Target, a phage tail assembly protein from Oxynema: MLDREIEFTLPKGVIDASGRLHRHGTMRPITGEDEIYVTRDRRVREEPAYATFVILSRAIVELGTLDRITPQQLEELFLADFIYLQEQFNELNQELVRFSELGEW

Starting nanobody (VHH), numbered sequentially along the chain: QVQLAESGGGLVQPGGSLRLSCSASGGISSILLVGWYRQAPGKQRELVASIEWLYPSLTNYADSVKGRFTISRDNVEKRVYLEMNNLKPEDTAVYYCNAELVISSYWGQGTQVTVSS

The two are predicted to dock like this:
């Protein structure tokens, strides 16, 4: 059985309501169920670019003490953390995108 | 300096096909969505098709082009394509490529598509 989760460490990290910094988390591969979830999201249907936030929120298993991160919380990330998460997502889900091509056209 | 460039436009007879291509020079990071828009004279620019960057199987199409146009991405060639089939005079417009990022967006200069006898 192949390991399906990866651990990650955010470059900057997020600060929770109590003021604590969280940088460590885990991410899982997405499934067909996740695709259905994303395509049914009302905001994604109105704003297709928002799909990235919804799908990442499905893939992140935990971040610090948070066992579920919302698309809205992902909107608040430092840009460096967001780019980092996109890279981790692509690598984990086996999209064949070389590092030099990730986030770059 | 980031620049998007469209190519593949031209004059074609009704029922014909064209393939538009969009490429970028310079580095673009944190892309969310790439789309094709069109603007006919005297009309507002409208979305034709879009493709989610992180999950390219998520595509959207305007109702007027569904079944006739296909957007796709080629990671090897680093291009986004719009395959346009069964073209109609109503498809005549300047077609623009757009890359939407977290904090900004970039537009190409546009390529003319003319569908006429």
């Amino acid at each position: 059985m192949l390991d399906r989760e990866i651990e990650f460490t955010l470059p900057k990290g997020v600060i929770d309501a109590s003021g604590r910094l969280h940088r460590h988390g885990t991410m899982r591969p997405i499934t067909g169920e996740d695709e259905i979830y994303v395509t049914r999201d009302r905001r994604v249907r109105e704003e297709p670019a928002y799909a990235t936030f919804v799908i990442l929120s499905r893939a992140i298993v935990e971040l610090g003490t948070l066992d579920r991160i919302t698309p809205q919380q992902l909107e608040e990330l430092f840009l460096a953390d967001f780019i980092y998460l996109q890279e981790q997502f692509n690598e984990l889900n086996q999209e064949l995108v070389r590092f030099s091509e990730l986030g770059e056209w | 300096q980031v620049q998007l460039a469209e190519s593949g436009g031209g004059l074609v007879q009704p029922g014909g096909s064209l393939r538009l291509s969009c490429s970028a020079s310079g580095g673009i990071s944190s892309i969310l969505l790439v789309g094709w828009y069109r603007q006919a004279p005297g009309k507002q620019r409208e979305l034709v098709a879009s493709i989610e960057w992180l999950y390219p199987s998520l595509t959207n199409y305007a109702d007027s082009v569904k079944g006739r146009f296909t957007i796709s991405r080629d990671n090897v060639e680093k291009r986004v394509y719009l395959e346009m089939n069964n073209l109609k005079p109503e498809d005549t417009a300047v077609y623009y490529c757009n890359a939407e990022l977290v904090i900004s967006s970039y537009w190409g200069q546009g390529t003319q598509v003319t569908v006429s006898s």

All structures and outcomes described here come from computed predictions, not from measurements.

## Trial 1: L32T/P56Y/L58T

In the starting binder, L32 of CDR1 lay against target A49, T52, F53 and F82. In CDR2, P56 had no steady partner and L58 touched target T39. Together the changes were predicted to impair binding. The variant could not be placed reliably on the target. A small, polar threonine may have covered the largely nonpolar patch around F53 and F82 poorly, although no change was tested alone.

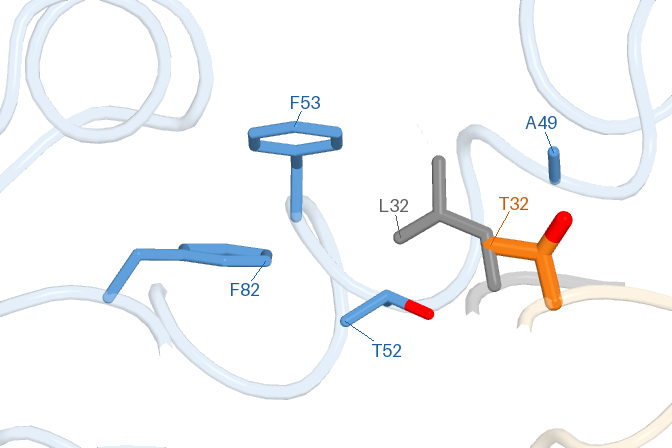
Binder L32T beside target A49, T52, F53 and F82, with the old side chain in gray, the new one in orange and target residues in blue. Only one of the repeated predictions is pictured each time, with dashes for its possible hydrogen bonds; only those that persist from model to model count as bonds in the text.

## Trial 2: E100K

This change reversed the charge of binder E100, a CDR3 residue resting against target A49. The result was a predicted loss, with no dependable model of the complex. A contact with alanine does little to explain why the swap mattered.

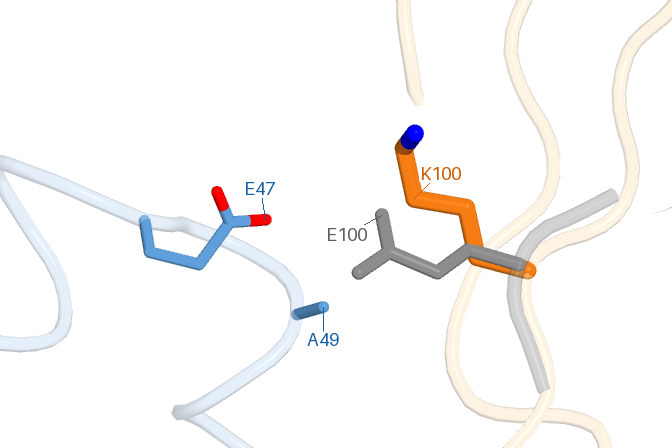
Binder E100K near target E47 and A49.

## Trial 3: W53Y

Tyrosine replaced W53 in the binder's CDR2, which had packed against the target's last residue, W105. This was predicted to diminish binding. No clear binding arrangement emerged, perhaps because tyrosine's single ring offered less packing surface than tryptophan's two.

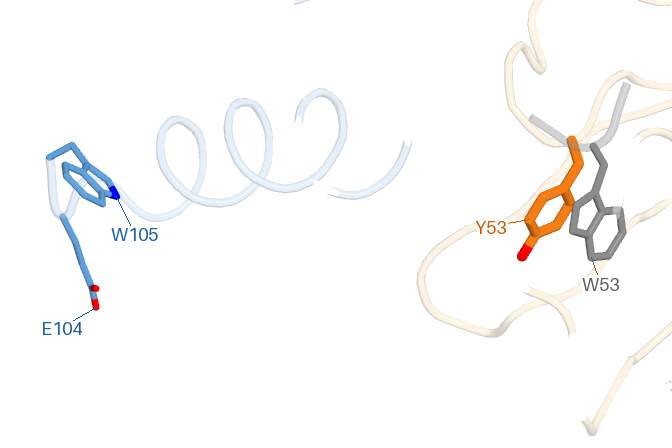
Binder W53Y with target E104 and W105.

## Trial 4: S30G/L32M/V102P

Binder S30 had touched target I83, L32 had covered target A49, T52, F53 and F82, and V102 in CDR3 had met target L79 and F82. The combination was predicted to improve binding greatly and became the parent sequence.

The backbone of binder G30 now formed a hydrogen bond with target Q86, M32 kept the leucine's partners, and P102 retained target F82. Elsewhere, binder S29 gained contact with target I83, and binder E52 with target I55. Glycine may have let CDR1 bend toward Q86, flexible methionine may have fitted the aromatic rings more closely, and proline may have stiffened CDR3. The gain cannot be assigned to any one of them.

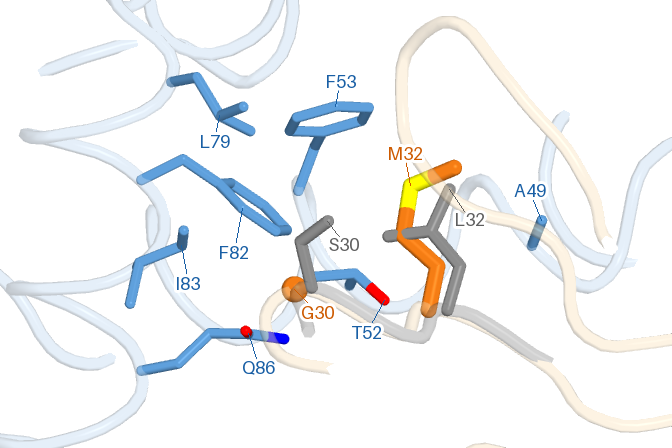
Binder L32M and S30G among target A49, T52, F53, F82, I83 and Q86.

## Trial 5: G27I/G30I/L54D

In the parent sequence, G27 grazed target E104 and W105, G30 bonded through its backbone to target Q86, and L54 sat against target L56, Q86 and F89. Replacing all three brought a large predicted loss and left the binder's placement uncertain. Burying a charged aspartate beside leucine and phenylalanine would probably be costly, and the isoleucines may also have restricted CDR1.

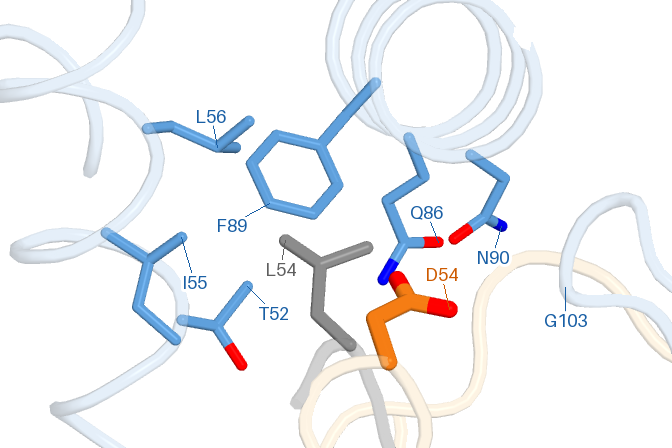
Binder L54D, overlaid on the parent's pose, near target T52, L56, Q86 and F89.

## Trial 6: M32Q

Glutamine took the place of binder M32, which had contacted target A49, T52, F53 and F82. This single change was predicted to be highly damaging. The complex could no longer be modelled with confidence. Since the two side chains are similar in length, the likely problem was polarity: an amide gives up hydrogen bonds to water on burial, and this patch offered few replacements.

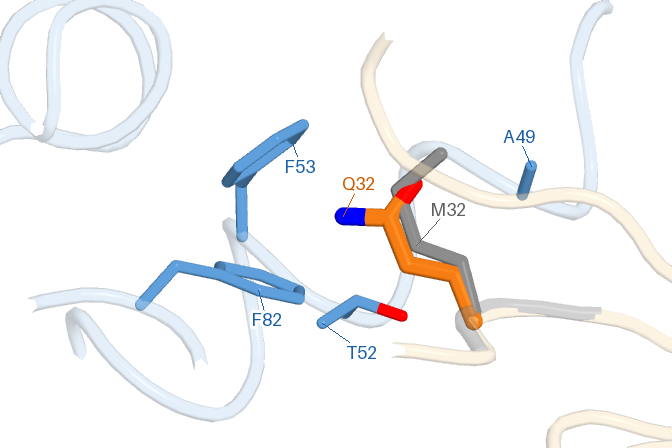
Binder M32Q, superimposed on the parent's pose, with target A49, T52, F53 and F82.

## Trial 7: L33V/L54I/Y55F

Binder L33 had lain against target P48 and A49, and L54 against target L56, Q86 and F89. Binder Y55 had touched target I30 and E35 and formed a hydrogen bond with the latter. The set was predicted to impair binding severely, and no trustworthy pose resulted. Although each change looked conservative, together they shortened one side chain, reshaped another and removed a hydroxyl. Which mattered most was unresolved.

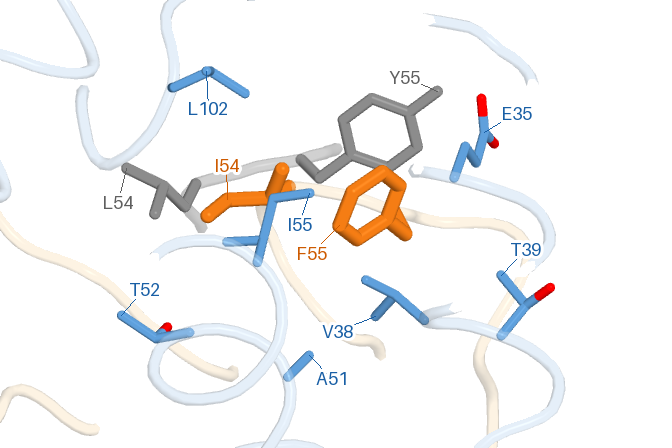
Binder L54I and Y55F near target E35, V38, T39, T52 and I55.

## Trial 8: W53Y

The tyrosine swap was made again, now in the parent sequence from trial 4, where W53 still met target W105. A large predicted loss followed. Binder Y53 lay against target F99 instead, and framework residue N60 lost its contact with target P48. The losses in both backgrounds suggest that the larger ring was useful, either for packing or for supporting the shape of CDR2.

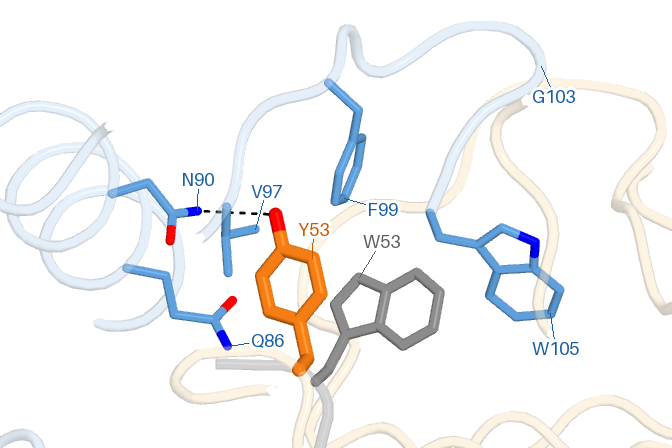
Binder W53Y with target Q86, N90, F99 and W105.

## Trial 9: E100V

Binder E100, still in contact with target A49, was changed to valine. The change was predicted to be tolerated, with about the same binding, and was not carried forward. V100 also touched A49, which suggests that this contact did not need a negative charge, even though lysine had fared poorly in the starting design.

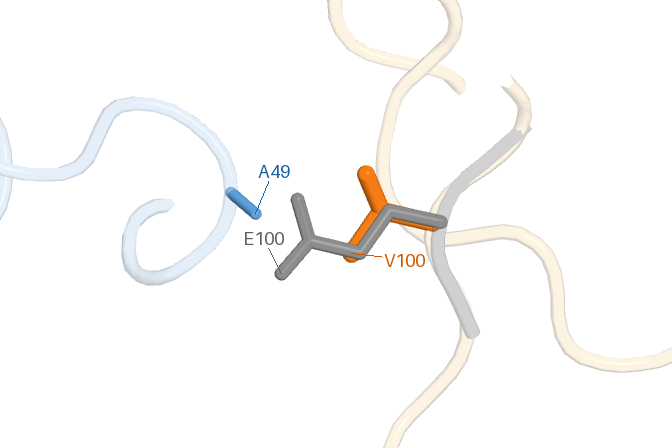
Binder E100V next to target A49.

## Trial 10: S29L/I31V/L33V

These changes all fell in the binder's CDR1. S29 had touched target I83, I31 had packed against target W105 while making a backbone hydrogen bond to target Q86, and L33 had met target P48 and A49. The trio was predicted to diminish binding sharply, leaving no reliable contacts to inspect. The shorter valines may have left gaps, or leucine may have crowded I83. L33V also appeared in trial 7, but neither trial isolated it.

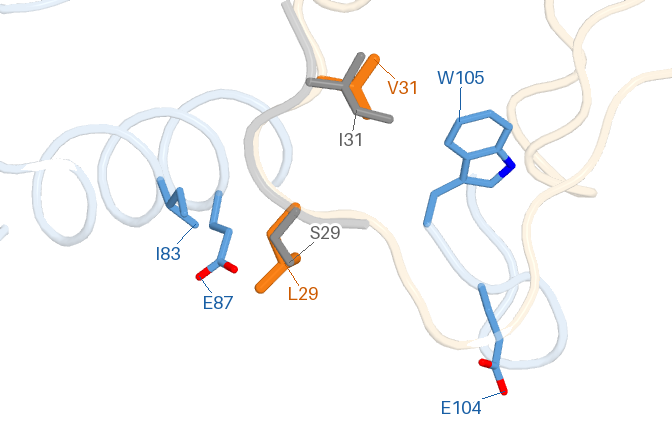
Binder I31V and S29L with target I83, E87, E104 and W105.

## Trial 11: W53Y/L54V/Y55T

Along the binder's CDR2, W53 had contacted target W105, L54 had met target L56, Q86 and F89, and Y55 had reached target I30 and E35. Making all three smaller was predicted to be very damaging. The model gave no convincing placement. W53Y alone had already caused a large predicted loss, so little could be learned about the other two changes.

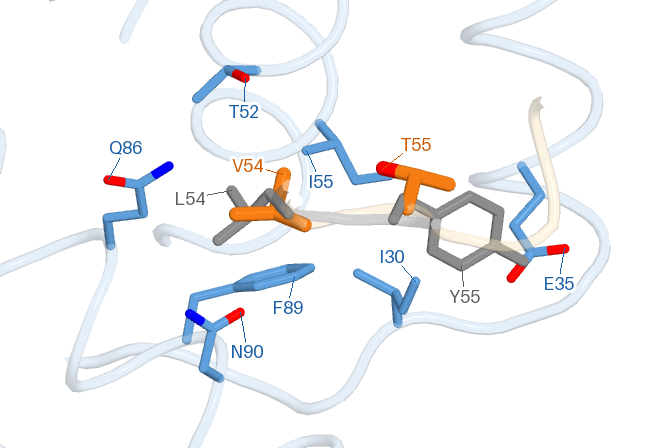
Binder L54V and Y55T beside target I30, E35, I55, Q86 and F89.

## Trial 12: G26V/L54R/L58F

Binder G26 had only brushed target W105, and L58 had made similarly faint contact with target V38, T39 and A51. Binder L54 was seated against target L56, Q86 and F89. The outcome was a large predicted loss, without a well-defined complex. As in trial 5, a charge at position 54 may have suited its nonpolar neighbours badly, though the accompanying changes could also have been responsible.

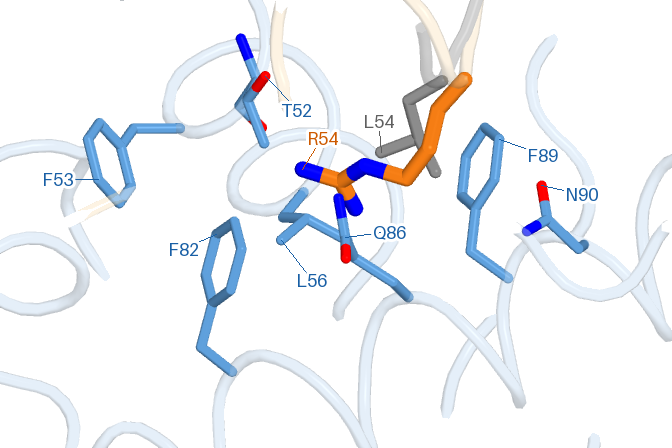
Binder L54R, laid onto the parent's pose, among target T52, L56, Q86, F89 and N90.

## Trial 13: I28V/M32Y/L33M

Binder I28 had shared a backbone-to-backbone hydrogen bond with target W105. Further along CDR1, M32 had covered target A49, T52, F53 and F82, and L33 had touched target P48 and A49. These changes were predicted to impair binding heavily, and the pose became uncertain. A bulky, rigid tyrosine may not have fitted where leucine and methionine had, but its effect was not separated from the others.

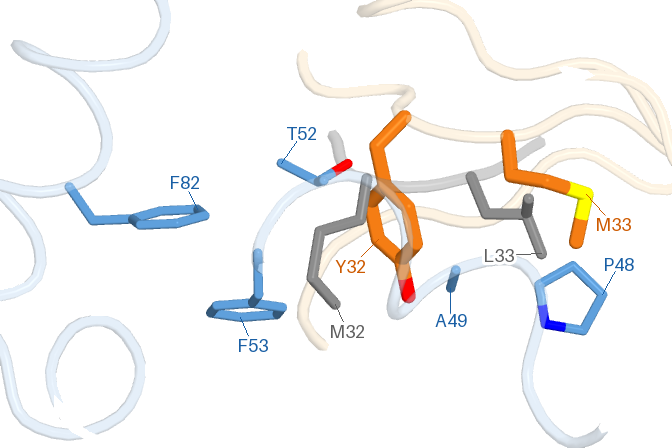
Binder M32Y and L33M facing target P48, A49, T52, F53 and F82.

## Trial 14: I28F

Phenylalanine replaced binder I28, whose main chain had bonded to that of target W105. The swap was predicted to diminish binding. F28 found no steady partner and the binder shifted, losing the contacts of its S29 with target I83 and its N60 with target P48. A new hydrogen bond from binder R73 to target N90 apparently did not compensate. The side chain at position 28 may therefore have helped to position the loop, even though the contact was through the backbone.

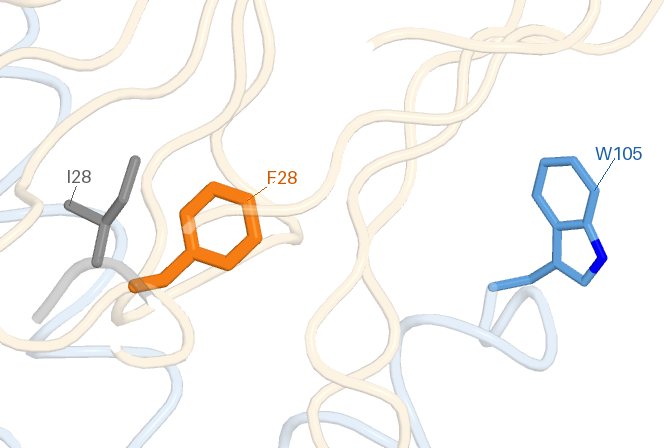
Binder I28F with target W105.

## Trial 15: I31M

Binder I31, which had packed against target W105 and made a backbone hydrogen bond to target Q86, became methionine. This produced a predicted loss. M31 kept the hydrogen bond but not the W105 contact, the pose moved, and binder N60 parted from target P48. The branched isoleucine may have braced CDR1 better than a flexible chain could.

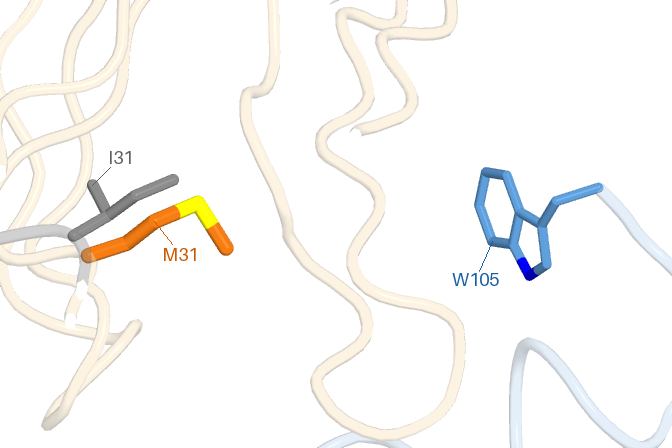
Binder I31M near target W105.

## Trial 16: I28L/M32R/S50V

In the parent sequence, I28 bonded to the backbone of target W105, M32 lay on target A49, T52, F53 and F82, and S50 in CDR2 skimmed target P48. The combination was predicted to be severely damaging and yielded no credible pose. A penalty for burying arginine would agree with the glutamine result at position 32, although the other changes may have contributed.

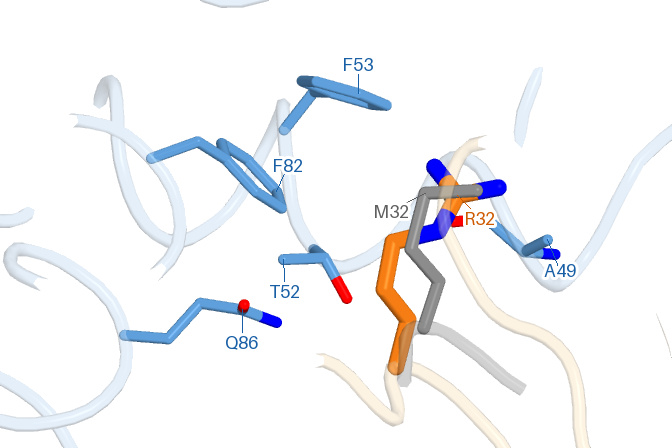
Binder M32R beside target A49, T52, F53, F82 and Q86.

## Trial 17: L54I

Binder L54, in contact with target L56, Q86 and F89, was exchanged for its isomer. Predicted binding was essentially unchanged, and the parent sequence kept leucine. I54 met the same residues, so the site appeared to accept either hydrophobic shape. The loss in trial 7 therefore probably came from L33V, Y55F or the combination of changes.

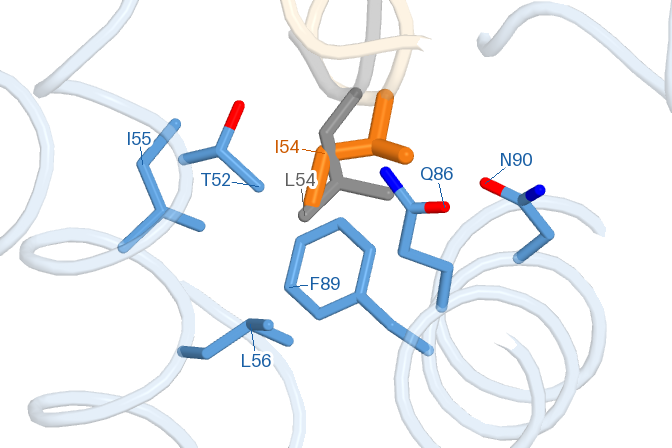
Binder L54I among target T52, I55, L56, Q86, F89 and N90.

## Trial 18: Y55L

Leucine replaced binder Y55, which had touched target I30 and E35 and hydrogen-bonded to E35. The change was predicted to boost binding and was kept. L55 lay against target E35 and I55, giving up the hydrogen bond and the I30 contact. Binder N60 also lost target P48, and binder E100 lost target A49. A better nonpolar fit against target I55 may have outweighed these losses.

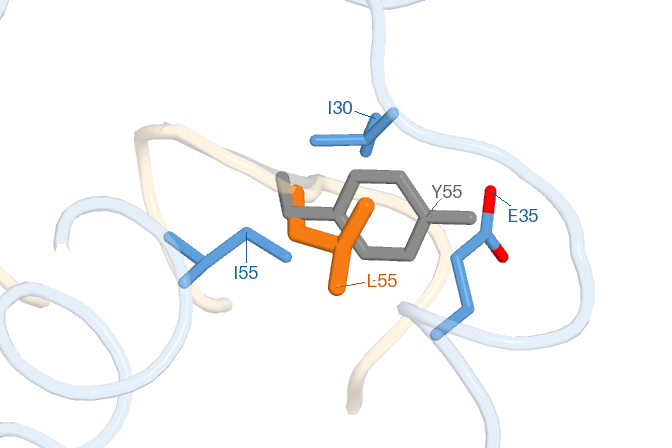
Binder Y55L with target I30, E35 and I55.

## The resulting design

The best design carried S30G/L32M/Y55L/V102P, a large predicted gain over the start, and its interface was modelled with confidence.

Final sequence: QVQLAESGGGLVQPGGSLRLSCSASGGISGIMLVGWYRQAPGKQRELVASIEWLLPSLTNYADSVKGRFTISRDNVEKRVYLEMNNLKPEDTAVYYCNAELPISSYWGQGTQVTVSS

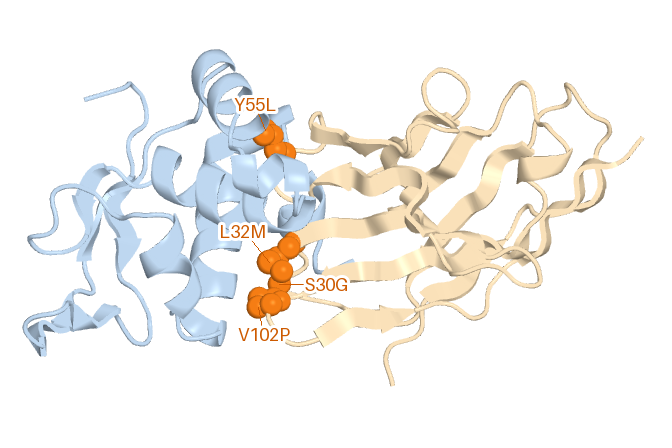
The whole final complex, with the target in pale blue, the binder in pale orange and side chains that differ from the start as orange spheres.

## What the target wants from a binder

The predictions favored hydrophobic side chains from CDR1 and CDR2 against the target's helices. At binder position 32, methionine suited the patch of target A49, T52, F53 and F82. Position 54 took leucine or isoleucine against target L56, Q86 and F89, and position 55 did better with leucine than tyrosine beside target E35 and I55. Further packing came from binder L33 on target P48 and A49, S29 on target I83, L58 on target T39 and P102 on target F82.

Hydrogen bonds completed the final interface, linking the backbones of binder G30 and I31 to target Q86, binder E52 to target T52, and binder S57 to target E35. G30, M32 and P102 were favored as a set. The predictions also favored keeping binder I28, I31 and W53, possibly for loop shape, since their earlier partner, target W105, was not among the final contacts.

The clearest changes to avoid were polar glutamine at binder position 32, tyrosine at 53, phenylalanine at 28, methionine at 31 and lysine at 100, where valine was tolerated. Charged residues at 32 or 54 and replacements of L33 also accompanied large predicted losses, but only in combination with other changes.